Target, a tetratricopeptide repeat protein from Rhodobacterales: MLRTLVRATAVFLVMALPAAAQDTGVDEEMQQIATAVEGLHEKAEAGNAKAAFYLSSLYHVGMFVSPDRQKAIDYLQAASDGGDPDGQYYLGLHHINGVDMERDVEAGTELIRAAAEAGHHAAKIAVEQHLDK

Starting nanobody, numbered sequentially along the chain: EVQLVESGGGLVQPGGSLRLSCAASGFGSDFLMMSWVRQAPGKGLEWVSYILEFADYTNYADSVKGRFTISRDNSKNTLYLQMNSLRAEDTASYYCARLFGLGPDFEVWGQGTLVTVSS

The predicted pose of the binder on its target:
């Protein structure tokens, strides 16, 4: 069975149920999710770095929002600037691999080191095994 | 690299209970969703339950609501599925998955554990 088929089915079947207006329990759950996403937007615009990281992720994959690569990068930058270790790590990877931006290994390496200093586990492994040797 | 290992499957009579475990091996996994998915013999995949990381929110397919409970233990990096009041139609291979990954692995799946409900 193709994993791509499972991904689409699992996510959109559950999350597309707001059209079933007669299912009050489903409406309440979808409203809880929608409220959480709205809250992420508010918190990120107020400078919350972790909220910006989650929004970057949602726009990258198109979960609960229409996918938008530019918004994903903008929120990832905001997360990194705000010191979120996940934001620093993944922005660093974008720089190193030239994903949705010009490749810049030096800038990416600096970001991964910052994430490691902030306690990001994968970043610590990358520094210990590849960057400081 | 994250690997997922399911356990806890087996043969059980209707009305019985089982608890499935899914241990993640490896470090640092940033996935937006953790889920249980099942496949009955000769059938397609059916979503069972999920947890959304960013919302601390869980949900269930209608076919299992009130009988199954998804939970996690972050200190052990383990996802659980408590299955009560099992029925023959719950017979399936149960897979755990971490979905919508932010790193090089967009999704990671376990190999599955077989649950057989038979009288």

All structures and effects on binding were computed, not measured.

## Trial 1: E53->W + L102->S

The replacements E53->W + L102->S made for a worse predicted binder. Binder L102, in CDR3, had rested against target F53, S57 and Y90, while binder E53 only grazed target Y54. The variant could not be placed reliably. Lost hydrophobic packing was a plausible cause, but neither replacement was isolated.

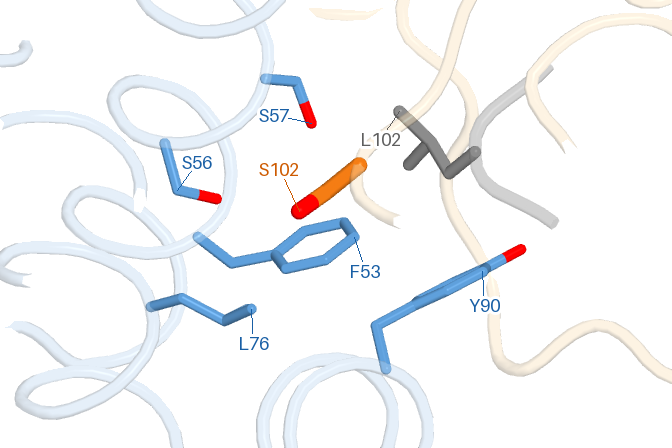
L102->S with target F53, S57 and Y90, showing the old side chain in gray, the new in orange and target residues in blue. Only one of the repeated predictions is pictured each time, with dashes for its possible hydrogen bonds; the text counts only contacts that most of the models share.

## Trial 2: F54->P

Swapping in F54->P was predicted to weaken binding. Binder F54, in CDR2, had nestled among target L40, Y54, L58 and F64, and no dependable complex emerged without it. Proline probably could not fill this hydrophobic site and may have distorted the loop.

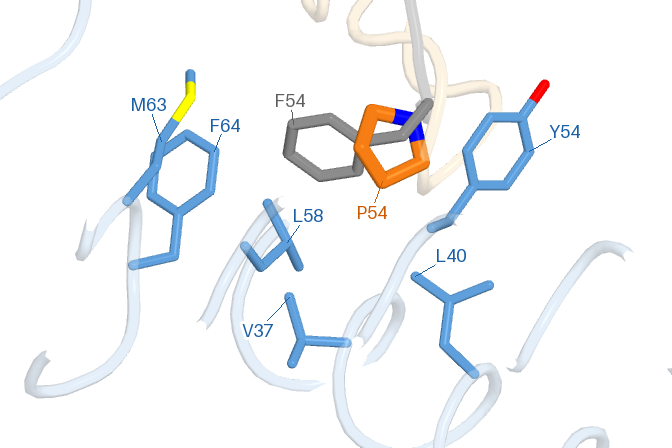
F54->P with target L40, Y54, L58 and F64.

## Trial 3: F106->G

Engineered into the working design, F106->G preserved predicted binding and was not retained. Binder F106, in CDR3, had only brushed target R7, suggesting little to lose, and glycine made no lasting contact. The binder moved, bringing its framework W109 against target A8 and breaking its G103 backbone hydrogen bond to target Y90.

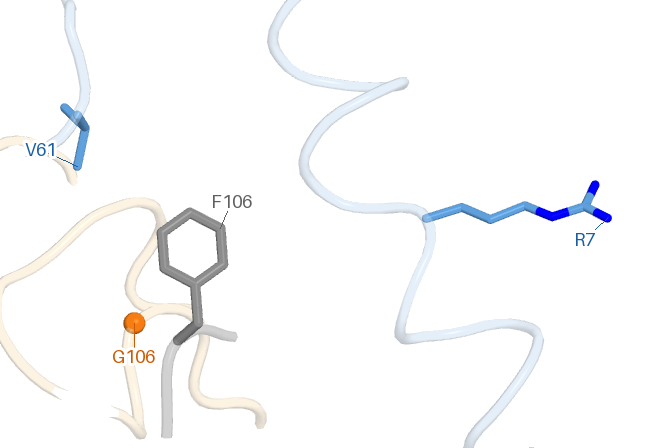
F106->G with target R7 and V61.

## Trial 4: N59->V + L102->M

The N59->V + L102->M variant's predicted affinity stayed about level, and neither replacement was kept. Valine gave up a CDR2 hydrogen bond to target E29, while methionine maintained leucine's packing with target F53, S57 and Y90. Binder M33 met target V14 and binder Y57 hydrogen-bonded to target Q32, but binder G103 lost its backbone bond. Gains and losses may have cancelled.

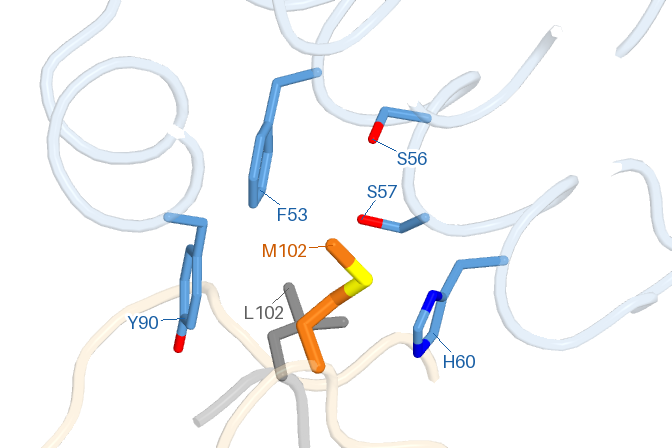
L102->M with target F53, S57 and Y90.

## Trial 5: F27->W

F27->W made for an essentially unchanged binder in the prediction and was set aside. Binder F27, in CDR1, had leaned on target H121, whereas tryptophan found no consistent partner. The bond from binder G103 to target Y90 also disappeared, suggesting that neither contact was critical.

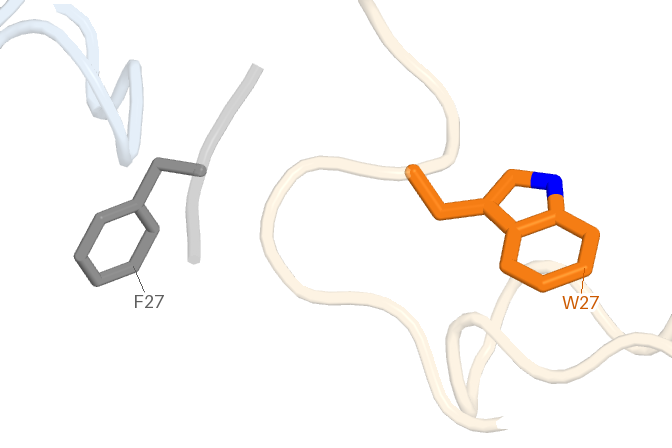
F27->W, with the old binder overlaid on the new pose and no target residue near enough to draw.

## Trial 6: D30->S

Swapping in D30->S strengthened predicted binding, and this variant became the working design. Binder D30, in CDR1, had packed against and hydrogen-bonded to target Y90, but lay near the negative charge of target D86. Serine instead hydrogen-bonded to that aspartate and touched target F53. Trading repulsion for a hydrogen bond probably outweighed the lost contacts with target Y90, including that of binder G103.

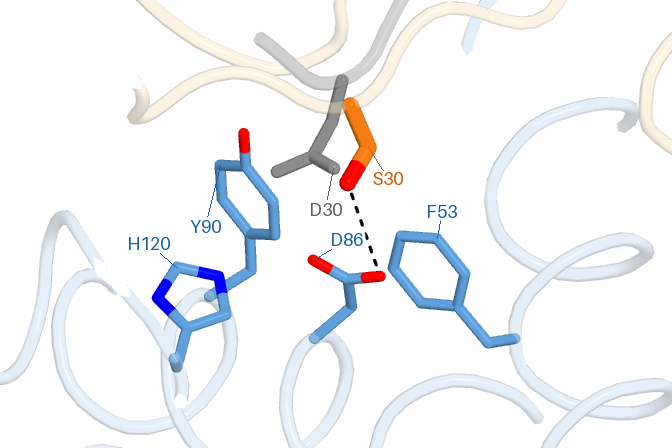
D30->S with target F53, D86 and Y90.

## Trial 7: E107->I

Introduced into the working design, E107->I preserved modelled binding and was not kept. Binder E107, in CDR3, had skimmed target V6, A8 and T9; isoleucine settled against target V11. The binder shifted so that its W47, Y50 and F106 met target L17, P18 and V61, respectively, while its L45 left target L5. The added hydrophobic contacts brought no evident benefit.

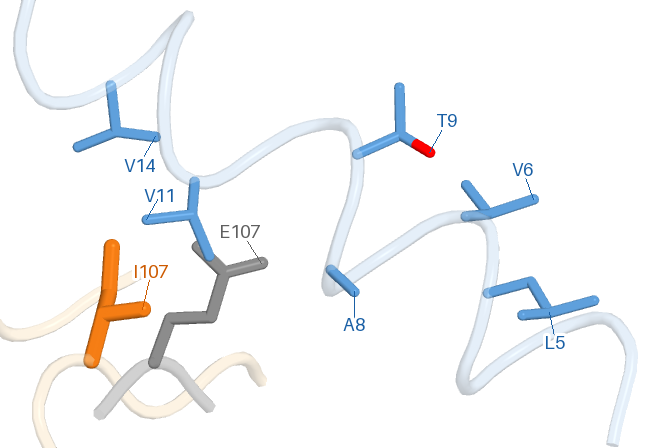
E107->I with target V6, A8, T9 and V11.

## Trial 8: S30->L

The S30->L variant's predicted affinity sank below that of the working design. No reliable binding arrangement emerged. Leucine could not reproduce serine's side-chain hydrogen bond to target D86, and its nonpolar bulk probably fitted poorly beside that charge.

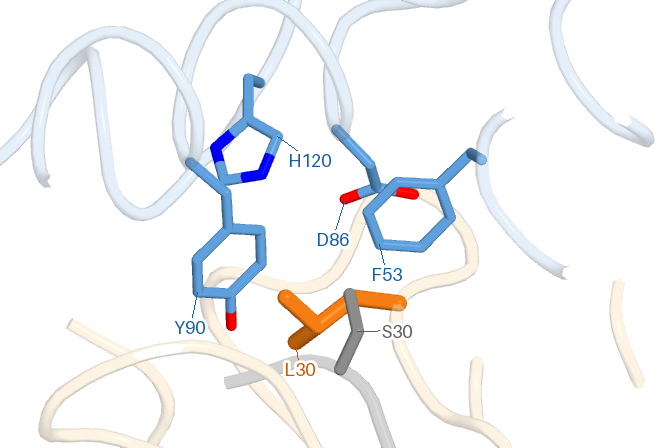
S30->L with target F53, D86 and Y90.

## Trial 9: L52->V + L102->R

L52->V + L102->R made for a poorer predicted binder. Binder L52, in CDR2, had contacted target I33 and F64, and binder L102 had lain against target F53, S57, H60 and Y90. The variant's placement was uncertain. Valine's shorter reach, arginine's charge in an aromatic site, or both could have been responsible.

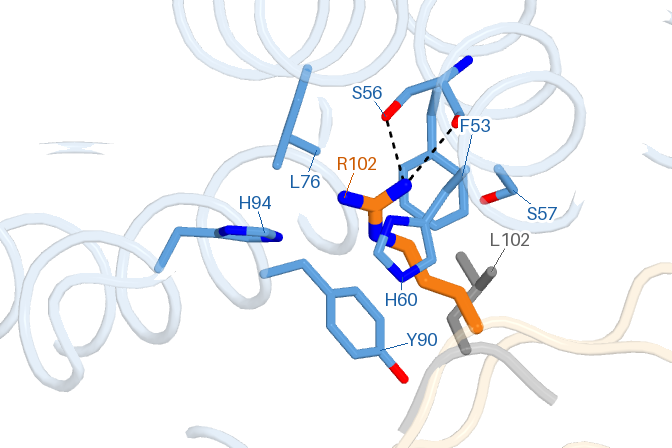
L102->R with target F53, S57, H60 and Y90.

## Trial 10: Y57->R + F106->R

Swapping in Y57->R + F106->R left computed binding weaker. Binder R57, in CDR2, formed a salt bridge with target E29 and a hydrogen bond to target Q32, but lacked tyrosine's contact with target I33. Binder R106 lost phenylalanine's contact with target T9. The new polar bonds apparently did not repay the lost packing, although the two effects could not be separated.

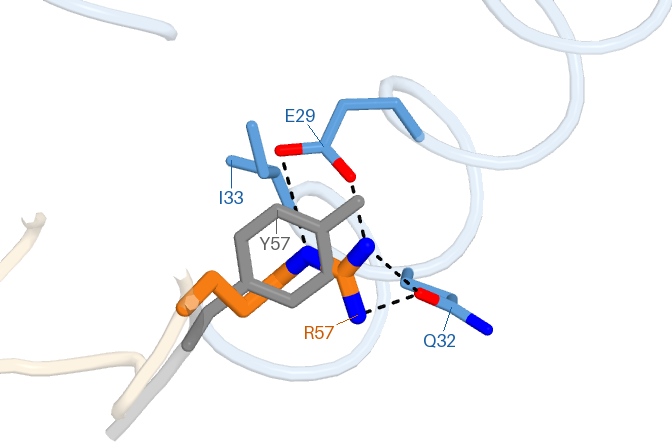
Y57->R with target E29, Q32 and I33.

## Trial 11: F54->Y + E107->I

Engineered into the working design, F54->Y + E107->I loosened predicted binding. The binder docked differently: its new tyrosine left the hydrophobic site for packing and a backbone hydrogen bond with target E29, while its I107 met target Y54 and L58. Since E107->I alone had been neutral, the added hydroxyl was the likelier cause, perhaps being costly to bury.

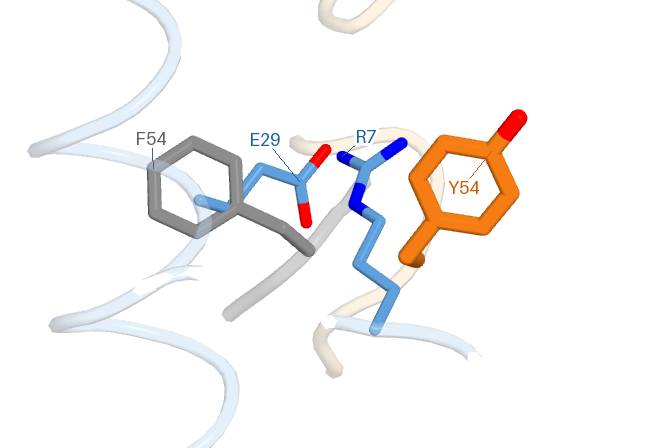
F54->Y with target R7 and E29, the old binder overlaid on the new pose.

## Trial 12: L32->F

The L32->F variant's expected affinity fell below that of the working design. At this CDR1 position, phenylalanine kept leucine's contacts with target S57 and L58 but lost target M63. The rigid ring probably fitted less well, and a new hydrogen bond from binder E53 to target Y54 did not appear to compensate.

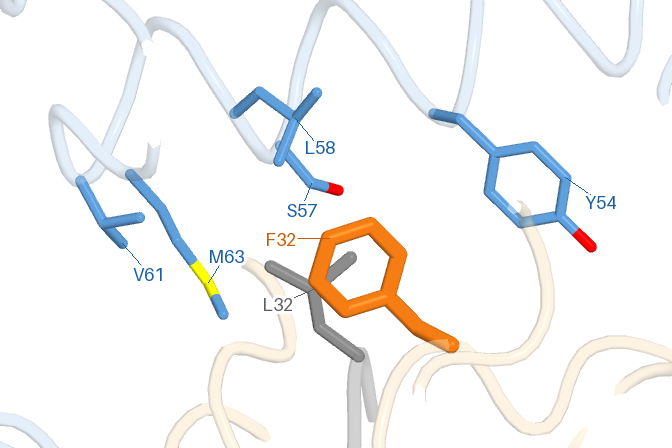
L32->F with target S57, L58 and M63.

## Trial 13: F100->R + G101->P

F100->R + G101->P made for a comparable predicted binder and was not carried forward. Binder F100, in CDR3, had covered target T9, V61 and M63, whereas arginine merely grazed target Y90. As the binder shifted, proline reached target F53, which binder S30 and L102 released. Glycine had lacked a stable partner, so proline may have compensated, but the contacts did not fully explain the tolerance.

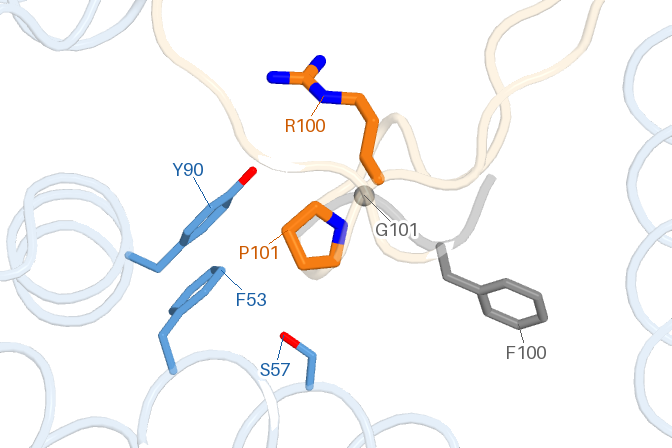
F100->R + G101->P with target F53, S57 and Y90, the old binder overlaid on the new pose.

## Trial 14: E53->N

Swapping in E53->N left predicted binding about equally strong, and the working design stood. This CDR2 residue exchanged packing against target Y54 for a backbone hydrogen bond to it. The binder moved and its L45 left target L5. The glutamate's charge appeared dispensable.

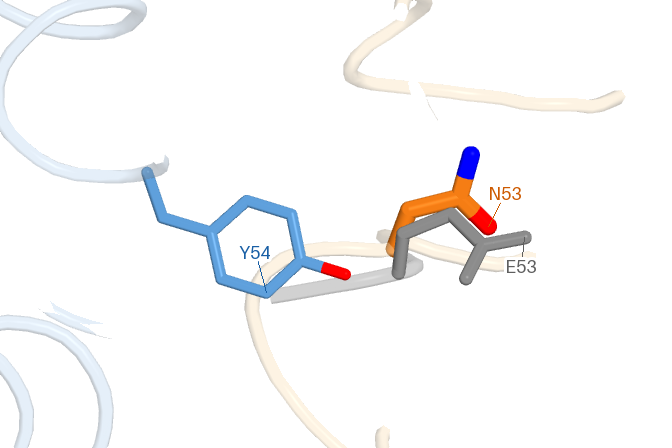
E53->N with target Y54.

## Trial 15: F54->P

Engineered into the working design, which now carried S30, F54->P greatly loosened predicted binding. Binder F54 had been surrounded by target V37, L40, Y54, L58 and F64, and the proline variant again had no credible placement. The improved CDR1 apparently could not substitute for this hydrophobic anchor.

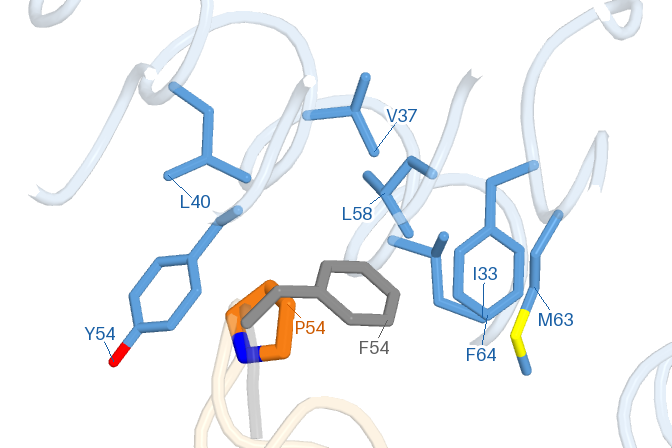
F54->P with target V37, L40, Y54, L58 and F64.

## Trial 16: F27->Y + L102->F

The F27->Y + L102->F variant's predicted affinity rose above that of the working design, and both replacements were kept. Binder F102 retained leucine's contacts with target F53, S57, H60 and Y90 and extended to target S56, L76 and H94. The binder shifted, bringing its F106 against target V61, while its Y27 only brushed target H121. Fuller occupation of the aromatic site was the likelier explanation, though neither replacement was tested alone.

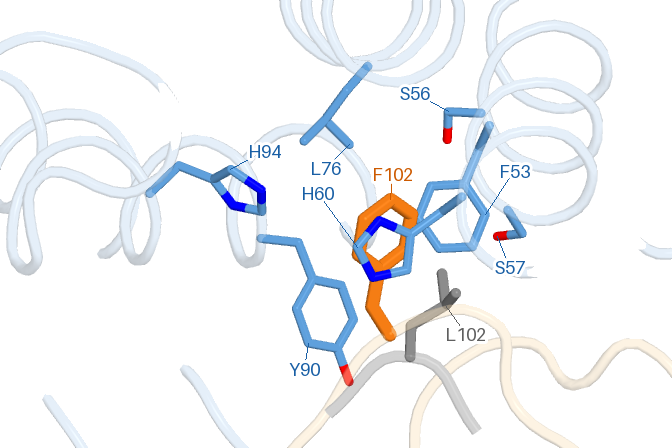
L102->F with target F53, S56, S57, H60, L76, Y90 and H94.

## Trial 17: Y57->I

Y57->I made for a better predicted binder and was retained. Isoleucine kept tyrosine's packing against target Q32 and I33 but no longer touched target E29. A compact aliphatic side chain may have suited this helix surface better, although no new contact accounted for the gain.

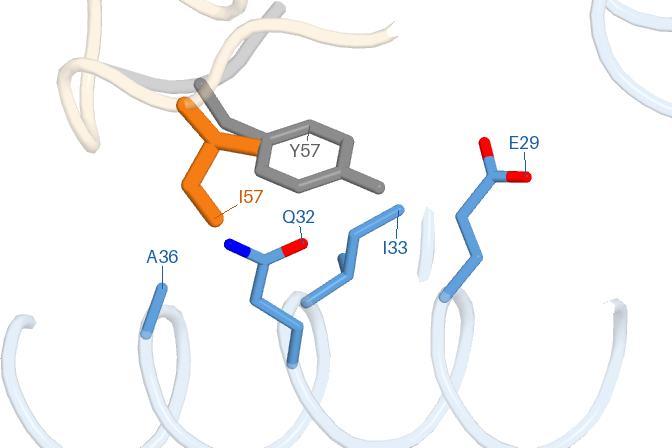
Y57->I with target E29, Q32, I33 and A36.

## Final design and target preferences

The best design carried F27->Y + D30->S + Y57->I + L102->F. It was predicted to bind far better than the starting nanobody, with moderate confidence in the modelled interface.

Final sequence: EVQLVESGGGLVQPGGSLRLSCAASGYGSSFLMMSWVRQAPGKGLEWVSYILEFADITNYADSVKGRFTISRDNSKNTLYLQMNSLRAEDTASYYCARLFGFGPDFEVWGQGTLVTVSS

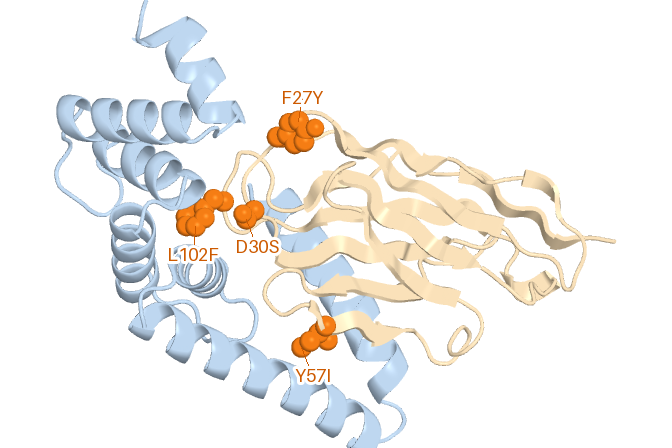
The final complex, with the target pale blue, the binder pale orange and side chains that differ from the start as orange spheres.

The predictions favored phenylalanine anchors at binder position 54, against target L40, Y54, L58 and F64, and at binder position 102, in the site around target F53, H60 and Y90. The evidence for the latter came only from paired replacements. They also favored a small, uncharged hydrogen-bond donor at binder position 30 beside target D86, leucine at 32 against target S57, L58 and M63, and isoleucine at 57 against target Q32 and I33.

Binder positions 27, 53, 106 and 107 each tolerated a single replacement without gain. The predictions argued against proline and probably tyrosine at binder position 54, aspartate or leucine at 30, and phenylalanine at 32. Less directly, they disfavored serine or arginine at 102 and arginine at 57, even though the latter formed a salt bridge.